The surface this binder covers is a patch of strands and loops where acidic side chains sit among exposed aromatic rings. It belongs to a carboxypeptidase regulatory-like domain-containing protein from Bacteroidota. All structures and binding effects described here are computed: plausible guesses from a structure prediction model, not measurements.

Target: MKIRNLLWMLLLPALLAGCKTEVIPSGDLFITTRYEGMAENNVEVWVYESWQQFQGYEYLVSGFTNDYGEITFTDLEPGKYYLEAEKEKSSYFVLSKVDSVEIVDGRQTNKILNLESPAK

Starting design, an 88-residue minibinder: NLLEQMSEEERRNMIEVMLRRLRQLMRELNDQEAQQQQQQNQQVRQRQRRRQQQQQQQQHVYPFNSEELRALKAIVMRMIEALERLLQ

Computed backbone of the complex, before any changes:
Amino acid sequence: MKIRNLLWMLLLPALLAGCKTEVIPSGDLFITTRYEGMAENNVEVWVYESWQQFQGYEYLVSGFTNDYGEITFTDLEPGKYYLEAEKEKSSYFVLSKVDSVEIVDGRQTNKILNLESPAK
Amino acid sequence: NLLEQMSEEERRNMIEVMLRRLRQLMRELNDQEAQQQQQQNQQVRQRQRRRQQQQQQQQHVYPFNSEELRALKAIVMRMIEALERLLQ
Repeated sequence: MKIRNLLWMLLLPALLAGCKTEVIPSGDLFITTRYEGMAENNVEVWVYESWQQFQGYEYLVSGFTNDYGEITFTDLEPGKYYLEAEKEKSSYFVLSKVDSVEIVDGRQTNKILNLESPAK
Repeated sequence: NLLEQMSEEERRNMIEVMLRRLRQLMRELNDQEAQQQQQQNQQVRQRQRRRQQQQQQQQHVYPFNSEELRALKAIVMRMIEALERLLQ
């Protein structure tokens, strides 16, 4: 084995060891948003780590559902999360939903948010 | 008094619009507070990773220090709570 090949063999394990990251428990959250049984796109969703953070509007992560009414939040620590979804269709017509979900290590949790129109 | 001239539905709708704006303001103030705290505490990088991705979506940065942000947040929360009581 030549010295250059030996250096490559040592470099590869060192790169793998140097790139070894701590395994952090995490799960993914797949959300679909619906209104009257049909997918609703462009819905803003906020994810909160606790009831206190939800009450104070201190969200962890947010985003908008795509054209299929879908959004995924990745790398969430296991635990209970609070969800808030909203879409302003006009100044006086706002779809919304508040819910909660449990995230489990190593799996994707699927949650359907059935948006509601304002009470009349 | 403008509220007395409006129908009950119109009054409720106006209050809900104000609430949505105040809640959004709270989210923006919380984002700014988190960014300022992250700059002071570099050891918390991994917990702030998702919030850094949100920096591209933040639309407003207010010219307030951390004490001013905390005071403003308290005022905005009191306004939210008062308006919520009017809806109930």

Helix 1 of the binder does most of the work. Its R20, R21 and R27 reach the target's acids E84, E86 and E88, while N13 and V17 lie against Y92. R23, M26 and R27 gather around Y57, joined by M77 and I80 from helix 3. This design is the first baseline; each trial is compared with the baseline of the moment.

## Trial 1: R20N + R23M

Problem: On helix 1, R20 lies against E86 and V94, pairs with E88 and hydrogen-bonds to the backbone of S91. R23 stacks on Y57 and hydrogen-bonds to it. What happens when both arginines lose their charge?

Solution: The variant scores far below the baseline, which stays. The model no longer places the binder with confidence, so there are no new contacts to read. A likely reason is the loss of two positive charges facing an acidic surface, though the pair can't be separated.

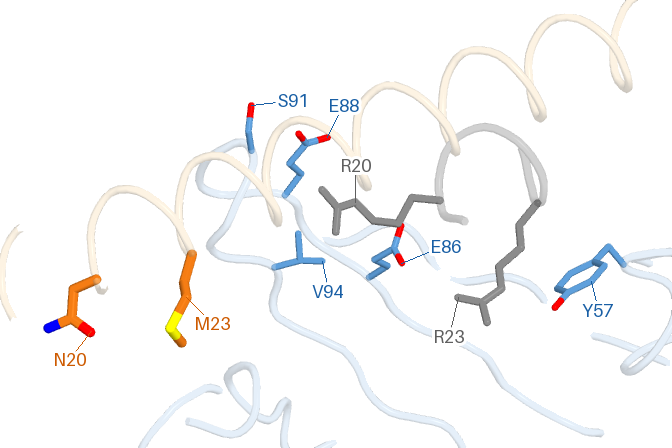
R20N + R23M laid onto the baseline's pose, with old side chains gray, new ones orange and the target's Y57, E86, E88, S91 and V94 blue. Throughout, dashed lines are the polar contacts of just the one model drawn; the text follows the consensus of the predictions, so the two can differ.

## Trial 2: E16N + Q57S

Problem: E16 on helix 1 and Q57 in a loop have no steady contact with the target. Can changing them matter?

Solution: Yes, there is a predicted gain, and both mutations enter the baseline. Neither new residue makes a steady contact, so the contacts don't explain it. Removing a negative charge at 16 may ease repulsion from the acidic target.

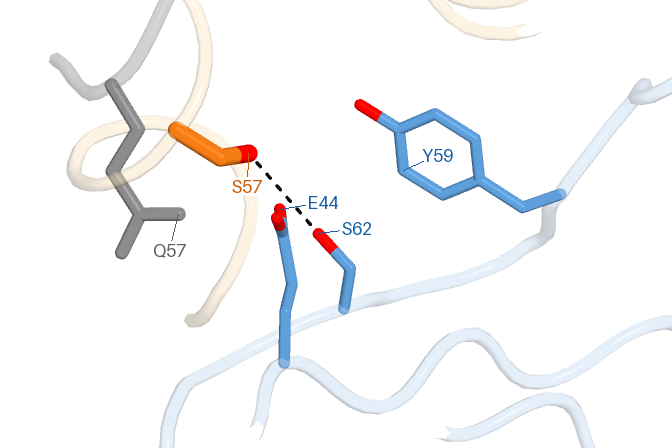
Q57S, with the target's E44, Y59 and S62.

## Trial 3: M26F + I80V

Problem: M26 on helix 1 and I80 on helix 3 both rest on the target's Y57. One becomes a bulky ring, the other a slightly shorter side chain. Does Y57 accept the exchange?

Solution: The modelled interface deteriorates severely, and the baseline is kept. No reliable placement remains. Perhaps the changed sizes fit poorly around Y57, but which mutation matters more is unknown.

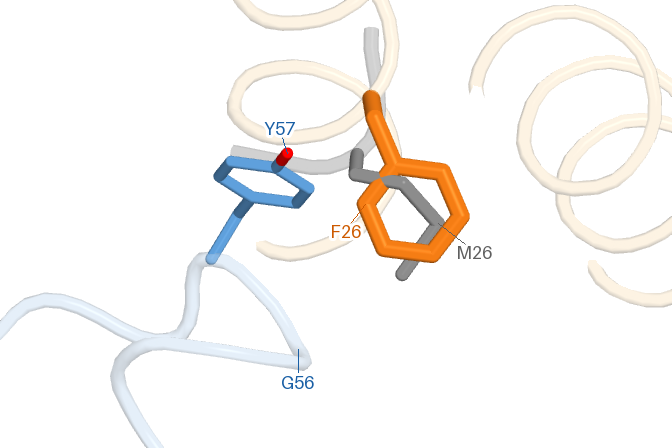
M26F, with the target's G56 and Y57.

## Trial 4: R20Y + Q48R

Problem: R20 now lies against E86 and V94 and hydrogen-bonds to the backbone of S91. Q48, on helix 2, has no steady contact. Is a tyrosine at 20 a fair trade for the arginine?

Solution: The pair scores above the baseline and replaces it. Y20 lies against E86, E88 and V94, while R48 still makes no steady contact. The pose shifts: R12 gains a hydrogen bond to the backbone of P118, N16 meets P118 and V17 meets V94. Tyrosine probably suits this spot because its ring can cover V94 while its polar end tolerates the acids.

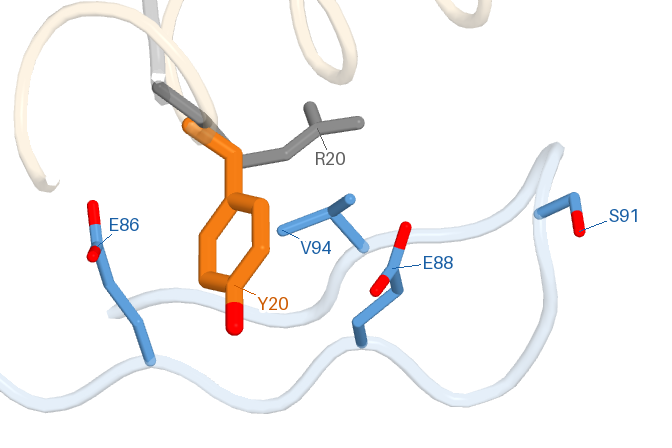
R20Y, with the target's E86, E88, S91 and V94.

## Trial 5: N13Y + V17A + D31A + Q52R

Problem: On helix 1, N13 only grazes Y92, F93, P118 and A119; V17 lies against Y92 and V94; D31 touches Y59 and hydrogen-bonds to it. Q52 on helix 2 has no steady contact. Does the group help, given that D31 gives up a hydrogen bond?

Solution: The modelled interface improves, and all four mutations are carried forward. Y13 now sits firmly on Y92, F93, P118 and A119, and M14 gains contact with Y92. A17 keeps Y92 but loses V94, A31 has only a slight touch on Y59, and R52 remains without steady contact. The larger aromatic side chain at 13 is a plausible contributor on this largely nonpolar patch, but nothing here isolates it.

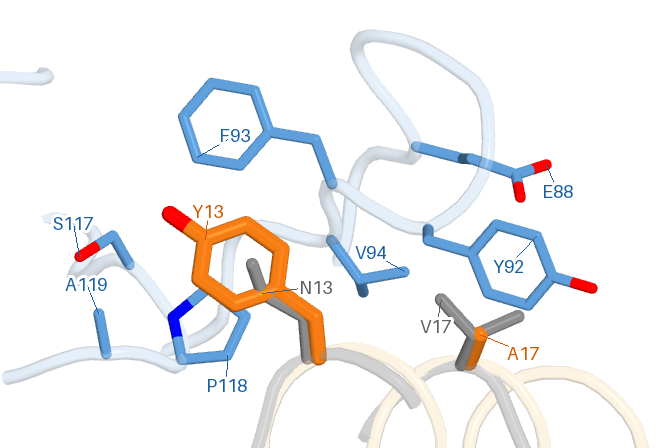
N13Y and V17A, with the target's E88, Y92, F93, V94, S117, P118 and A119.

## Trial 6: N16M + R27M + R49N + Q59Y

Problem: N16 touches P118. R27 spans W46, Y57 and Y59, hydrogen-bonds to Y48 and pairs with E84 and E86. R49 on helix 2 has no steady contact, and loop residue Q59 only brushes Y59. Can methionine stand in for R27 in this company?

Solution: It scores far below the baseline, which stands. The confident placement is gone. Methionine can't form R27's salt bridges, which is the likeliest weakness, though three other mutations came with it.

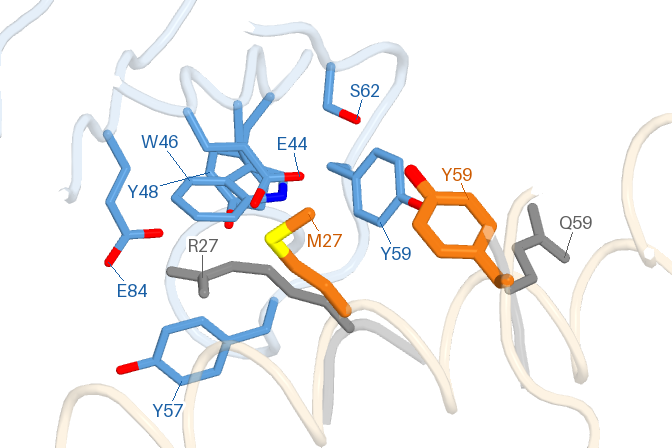
R27M and Q59Y laid onto the baseline's pose, with the target's E44, W46, Y48, Y57, Y59, S62 and E84.

## Trial 7: Y13N + Y20R + L25M + Q53E

Problem: Two positions return to their starting residues. Y13 covers Y92, F93, P118 and A119; Y20 covers E86, E88 and V94. L25 and Q53 have no steady contact. Does R20, with its charge restored, make up for the lost tyrosines?

Solution: No, there is a predicted loss, and the baseline remains. R20 does pair with E86 and E88, but N13 keeps only Y92. The pose shifts, and R12, M14 and N16 lose their contacts with P118 or Y92. The shrunken contact at 13 is one likely cause among four mutations.

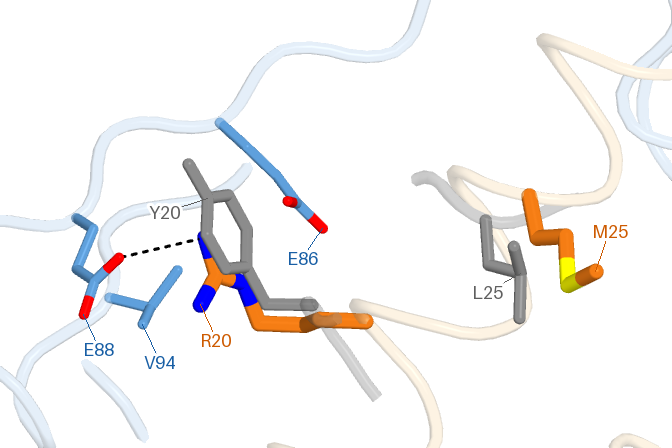
Y20R and L25M, with the target's E86, E88 and V94.

## Trial 8: Y13F + N16S + Q24T + Q54A

Problem: Y13 rests on Y92, F93, P118 and A119, N16 on P118, and Q24 on W46, while Q54 on helix 2 only skims V61. How much do these details count?

Solution: Together, very little: the score is level with the baseline, which is kept. F13 and S16 hold all the old contacts, while T24 and A54 have none that are steady. The ring at 13 seems to matter more than its hydroxyl.

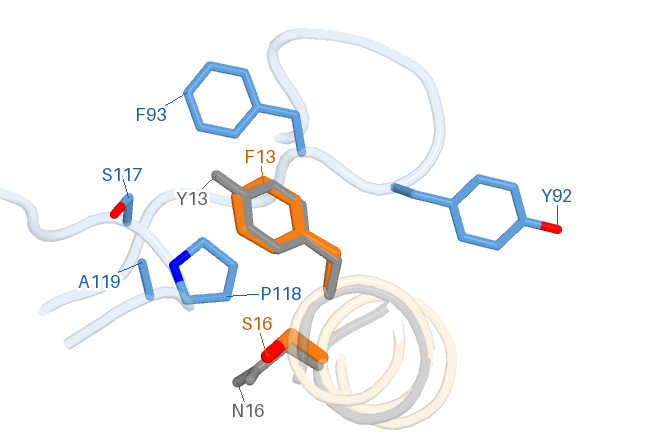
Y13F and N16S, with the target's Y92, F93, S117, P118 and A119.

## Trial 9: E8D + Q54A

Problem: E8 on helix 1 makes no steady contact, and Q54 has its faint touch on V61. Does shortening both side chains register?

Solution: Hardly; the result is about even, and the baseline stays. Neither new residue has a steady contact. Y13 loses Y92 in this model, without a clear cost.

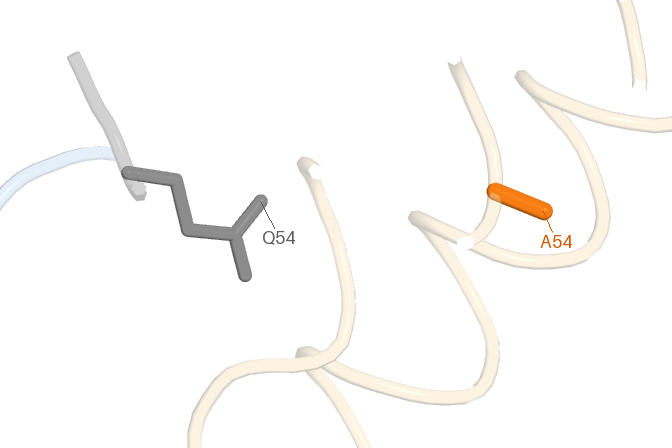
Q54A, with the old binder laid onto the new pose and no target residue near enough to be drawn.

## Trial 10: V44E + R51A

Problem: V44 lies in a loop and R51 on helix 2, both without steady target contact. Are they free to change?

Solution: Not as a pair: the variant scores below the baseline, which is retained. The new residues touch nothing steadily, and Y13 again loses Y92, as it did at no clear cost in trial 9. The contacts therefore don't explain the drop. Both mutations make the binder more negative, which may suit an acidic target less well.

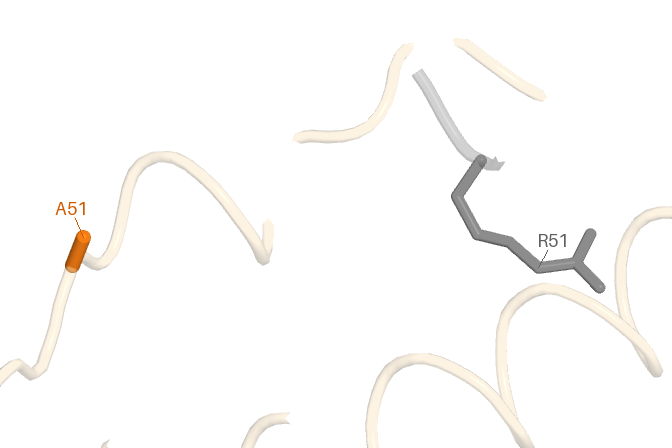
R51A, with the old binder laid onto the new pose and no target residue near enough to be drawn.

## Trial 11: Q32N + S66L

Problem: Q32 on helix 1 and S66 on helix 3 have no steady contact. Does a greasier residue at 66 change anything?

Solution: The pair draws level with the baseline, which stays. Neither mutation brings a steady contact. Y13 and M14 both lose Y92, yet the score hardly moves.

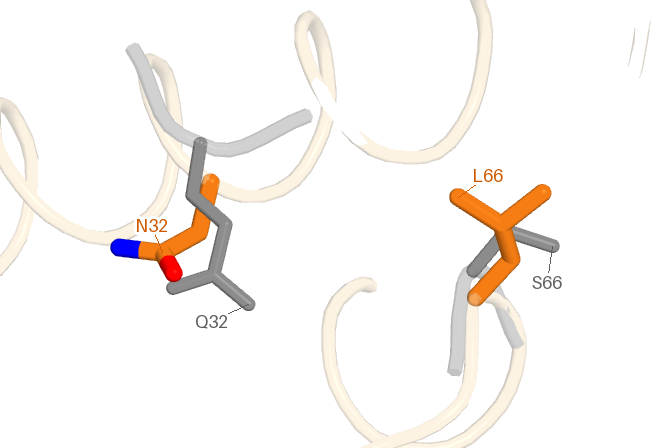
Q32N and S66L, with no target residue near enough to be drawn.

## Trial 12: M14V + R27W

Problem: M14 touches Y92. R27 keeps its contacts with W46, Y57 and Y59, its hydrogen bond to Y48 and its salt bridges to E84 and E86. With so many rings nearby, would tryptophan do as well?

Solution: The modelled interface collapses, and the baseline stands. No trustworthy pose is left. Tryptophan offers a ring but no positive charge for the two acids, a probable reason, though M14V may share the blame.

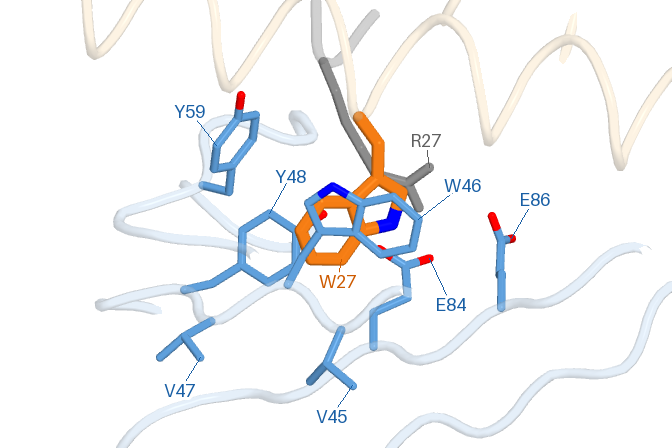
R27W laid onto the baseline's pose, with the target's V45, W46, V47, Y48, Y59, E84 and E86.

## Trial 13: I15V + Q38A

Problem: I15 and Q38, both on helix 1, have no steady contact. Does trimming them cost anything?

Solution: No real change is predicted, and the baseline is kept. The new residues stay clear of the target. R12 gains a hydrogen bond to the backbone of K120, without a visible benefit.

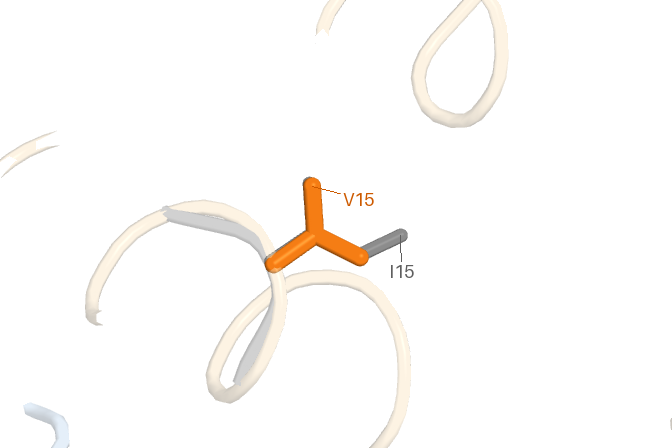
I15V, with no target residue near enough to be drawn.

## Trial 14: E4D + N41G

Problem: E4 and N41 sit in loops, away from steady target contact. Do these small changes matter?

Solution: The score stays about where it was, as does the baseline. No contacts change, which fits positions remote from the interface.

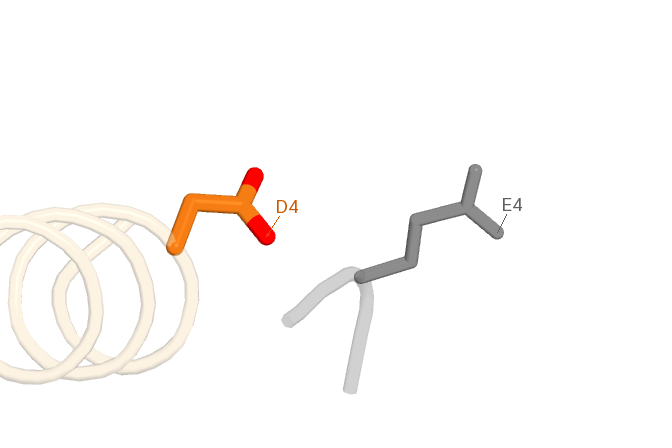
E4D, with the old binder laid onto the new pose and no target residue near enough to be drawn.

## Trial 15: Y13H + R27N + A31L + Q54K

Problem: Y13 covers Y92, F93, P118 and A119, and R27 holds its aromatic and acidic partners. A31 has a slight touch on Y59, and Q54 one on V61. Can asparagine, polar but short, serve at 27 within this group?

Solution: The group scores far below the baseline, which remains. The model finds no dependable placement. Asparagine is shorter than arginine and uncharged, so lost salt bridges are a fair suspicion, not a proven cause.

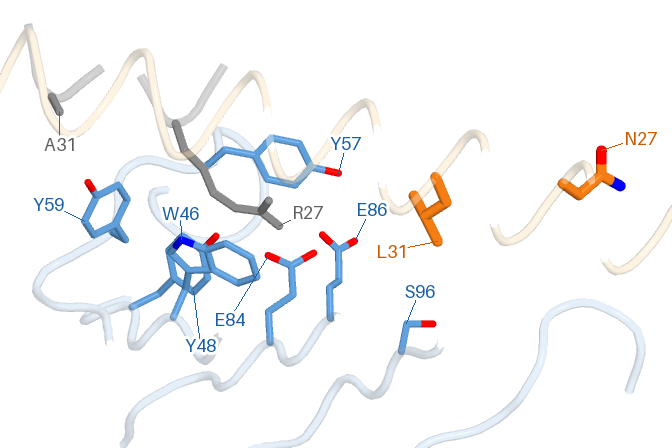
R27N and A31L laid onto the baseline's pose, with the target's W46, Y48, Y57, Y59, E84, E86 and S96.

## Trial 16: R12Q + N16Q + R23F + R27K

Problem: R12 hydrogen-bonds to the backbone of P118, and N16 touches P118. R23 stacks on Y57, hydrogen-bonds to it and pairs with E86. R27 has its usual partners. Lysine keeps the charge at 27; is that enough?

Solution: Not in this combination: a very large predicted loss leaves the baseline in place. Confidence in the pose disappears. Two other positive charges, at 12 and 23, are lost together, a likely handicap against acids, so R27K can't be judged alone.

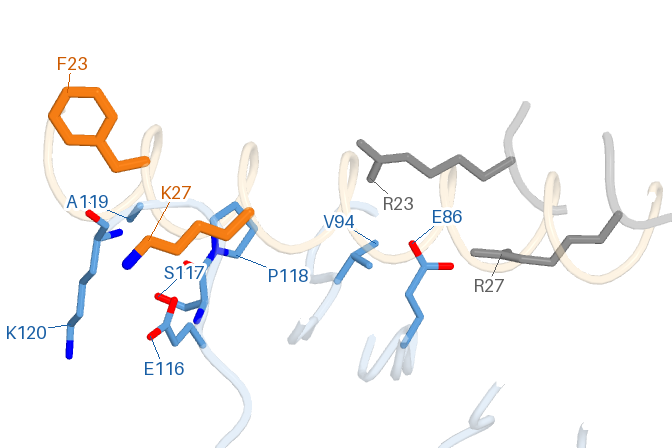
R27K and R23F laid onto the baseline's pose, with the target's E86, V94, E116, S117, P118, A119 and K120.

## Trial 17: Y13F + R49V

Problem: Y13 meets Y92, F93, P118 and A119; R49 has no steady contact. Does phenylalanine suffice at 13 with a different partner?

Solution: It comes out about equal, and the baseline stays. F13 keeps F93, P118 and A119 but loses Y92, while V49 touches nothing steadily. Again the aromatic ring appears to count for more than the hydroxyl.

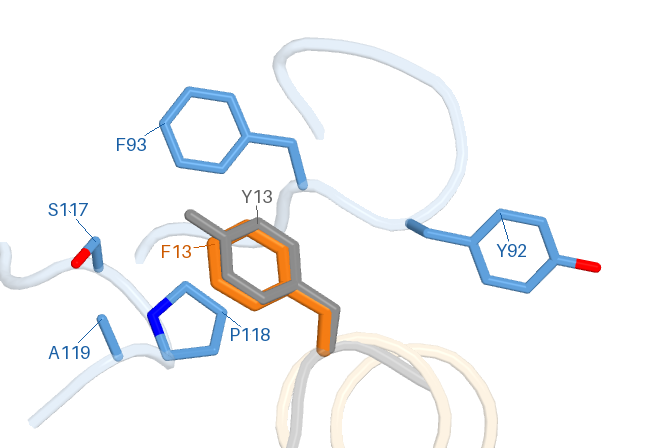
Y13F, with the target's Y92, F93, S117, P118 and A119.

## What the target wants

The overall best is the baseline set in trial 5, which carries E16N, Q57S, R20Y, Q48R, N13Y, V17A, D31A and Q52R. It scores far above the starting design, with a confidently modelled interface.

Final design: NLLEQMSEEERRYMINAMLYRLRQLMRELNAQEAQQQQQQNQQVRQRRRRRRQQQQSQQHVYPFNSEELRALKAIVMRMIEALERLLQ

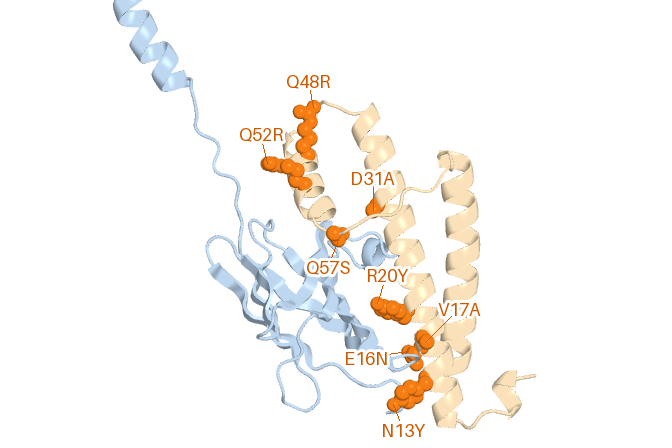
The whole final complex, with the target pale blue, the binder pale orange and the side chains that differ from the start as orange spheres.

The predictions favor a binder whose first helix carries the interface. Position 27 wants arginine, facing E84 and E86 among W46, Y48, Y57 and Y59: methionine, tryptophan, asparagine and lysine all came with severe losses, though never alone. Position 23 also seems to want arginine, for Y57 and E86, with the same caveat.

Position 13 favors an aromatic ring against Y92, F93, P118 and A119; tyrosine and phenylalanine score alike, while asparagine and histidine appeared only in losing groups. Position 20 does well with tyrosine beside E86, E88 and V94, and arginine there is workable but featured in a weaker group. Around Y57, keeping M26 and I80 is the safer choice, since changing both was very costly.

What to avoid is stripping positive charge from the face that meets the acids. Positions without target contact often tolerate change, but trial 10 warns that they aren't always free.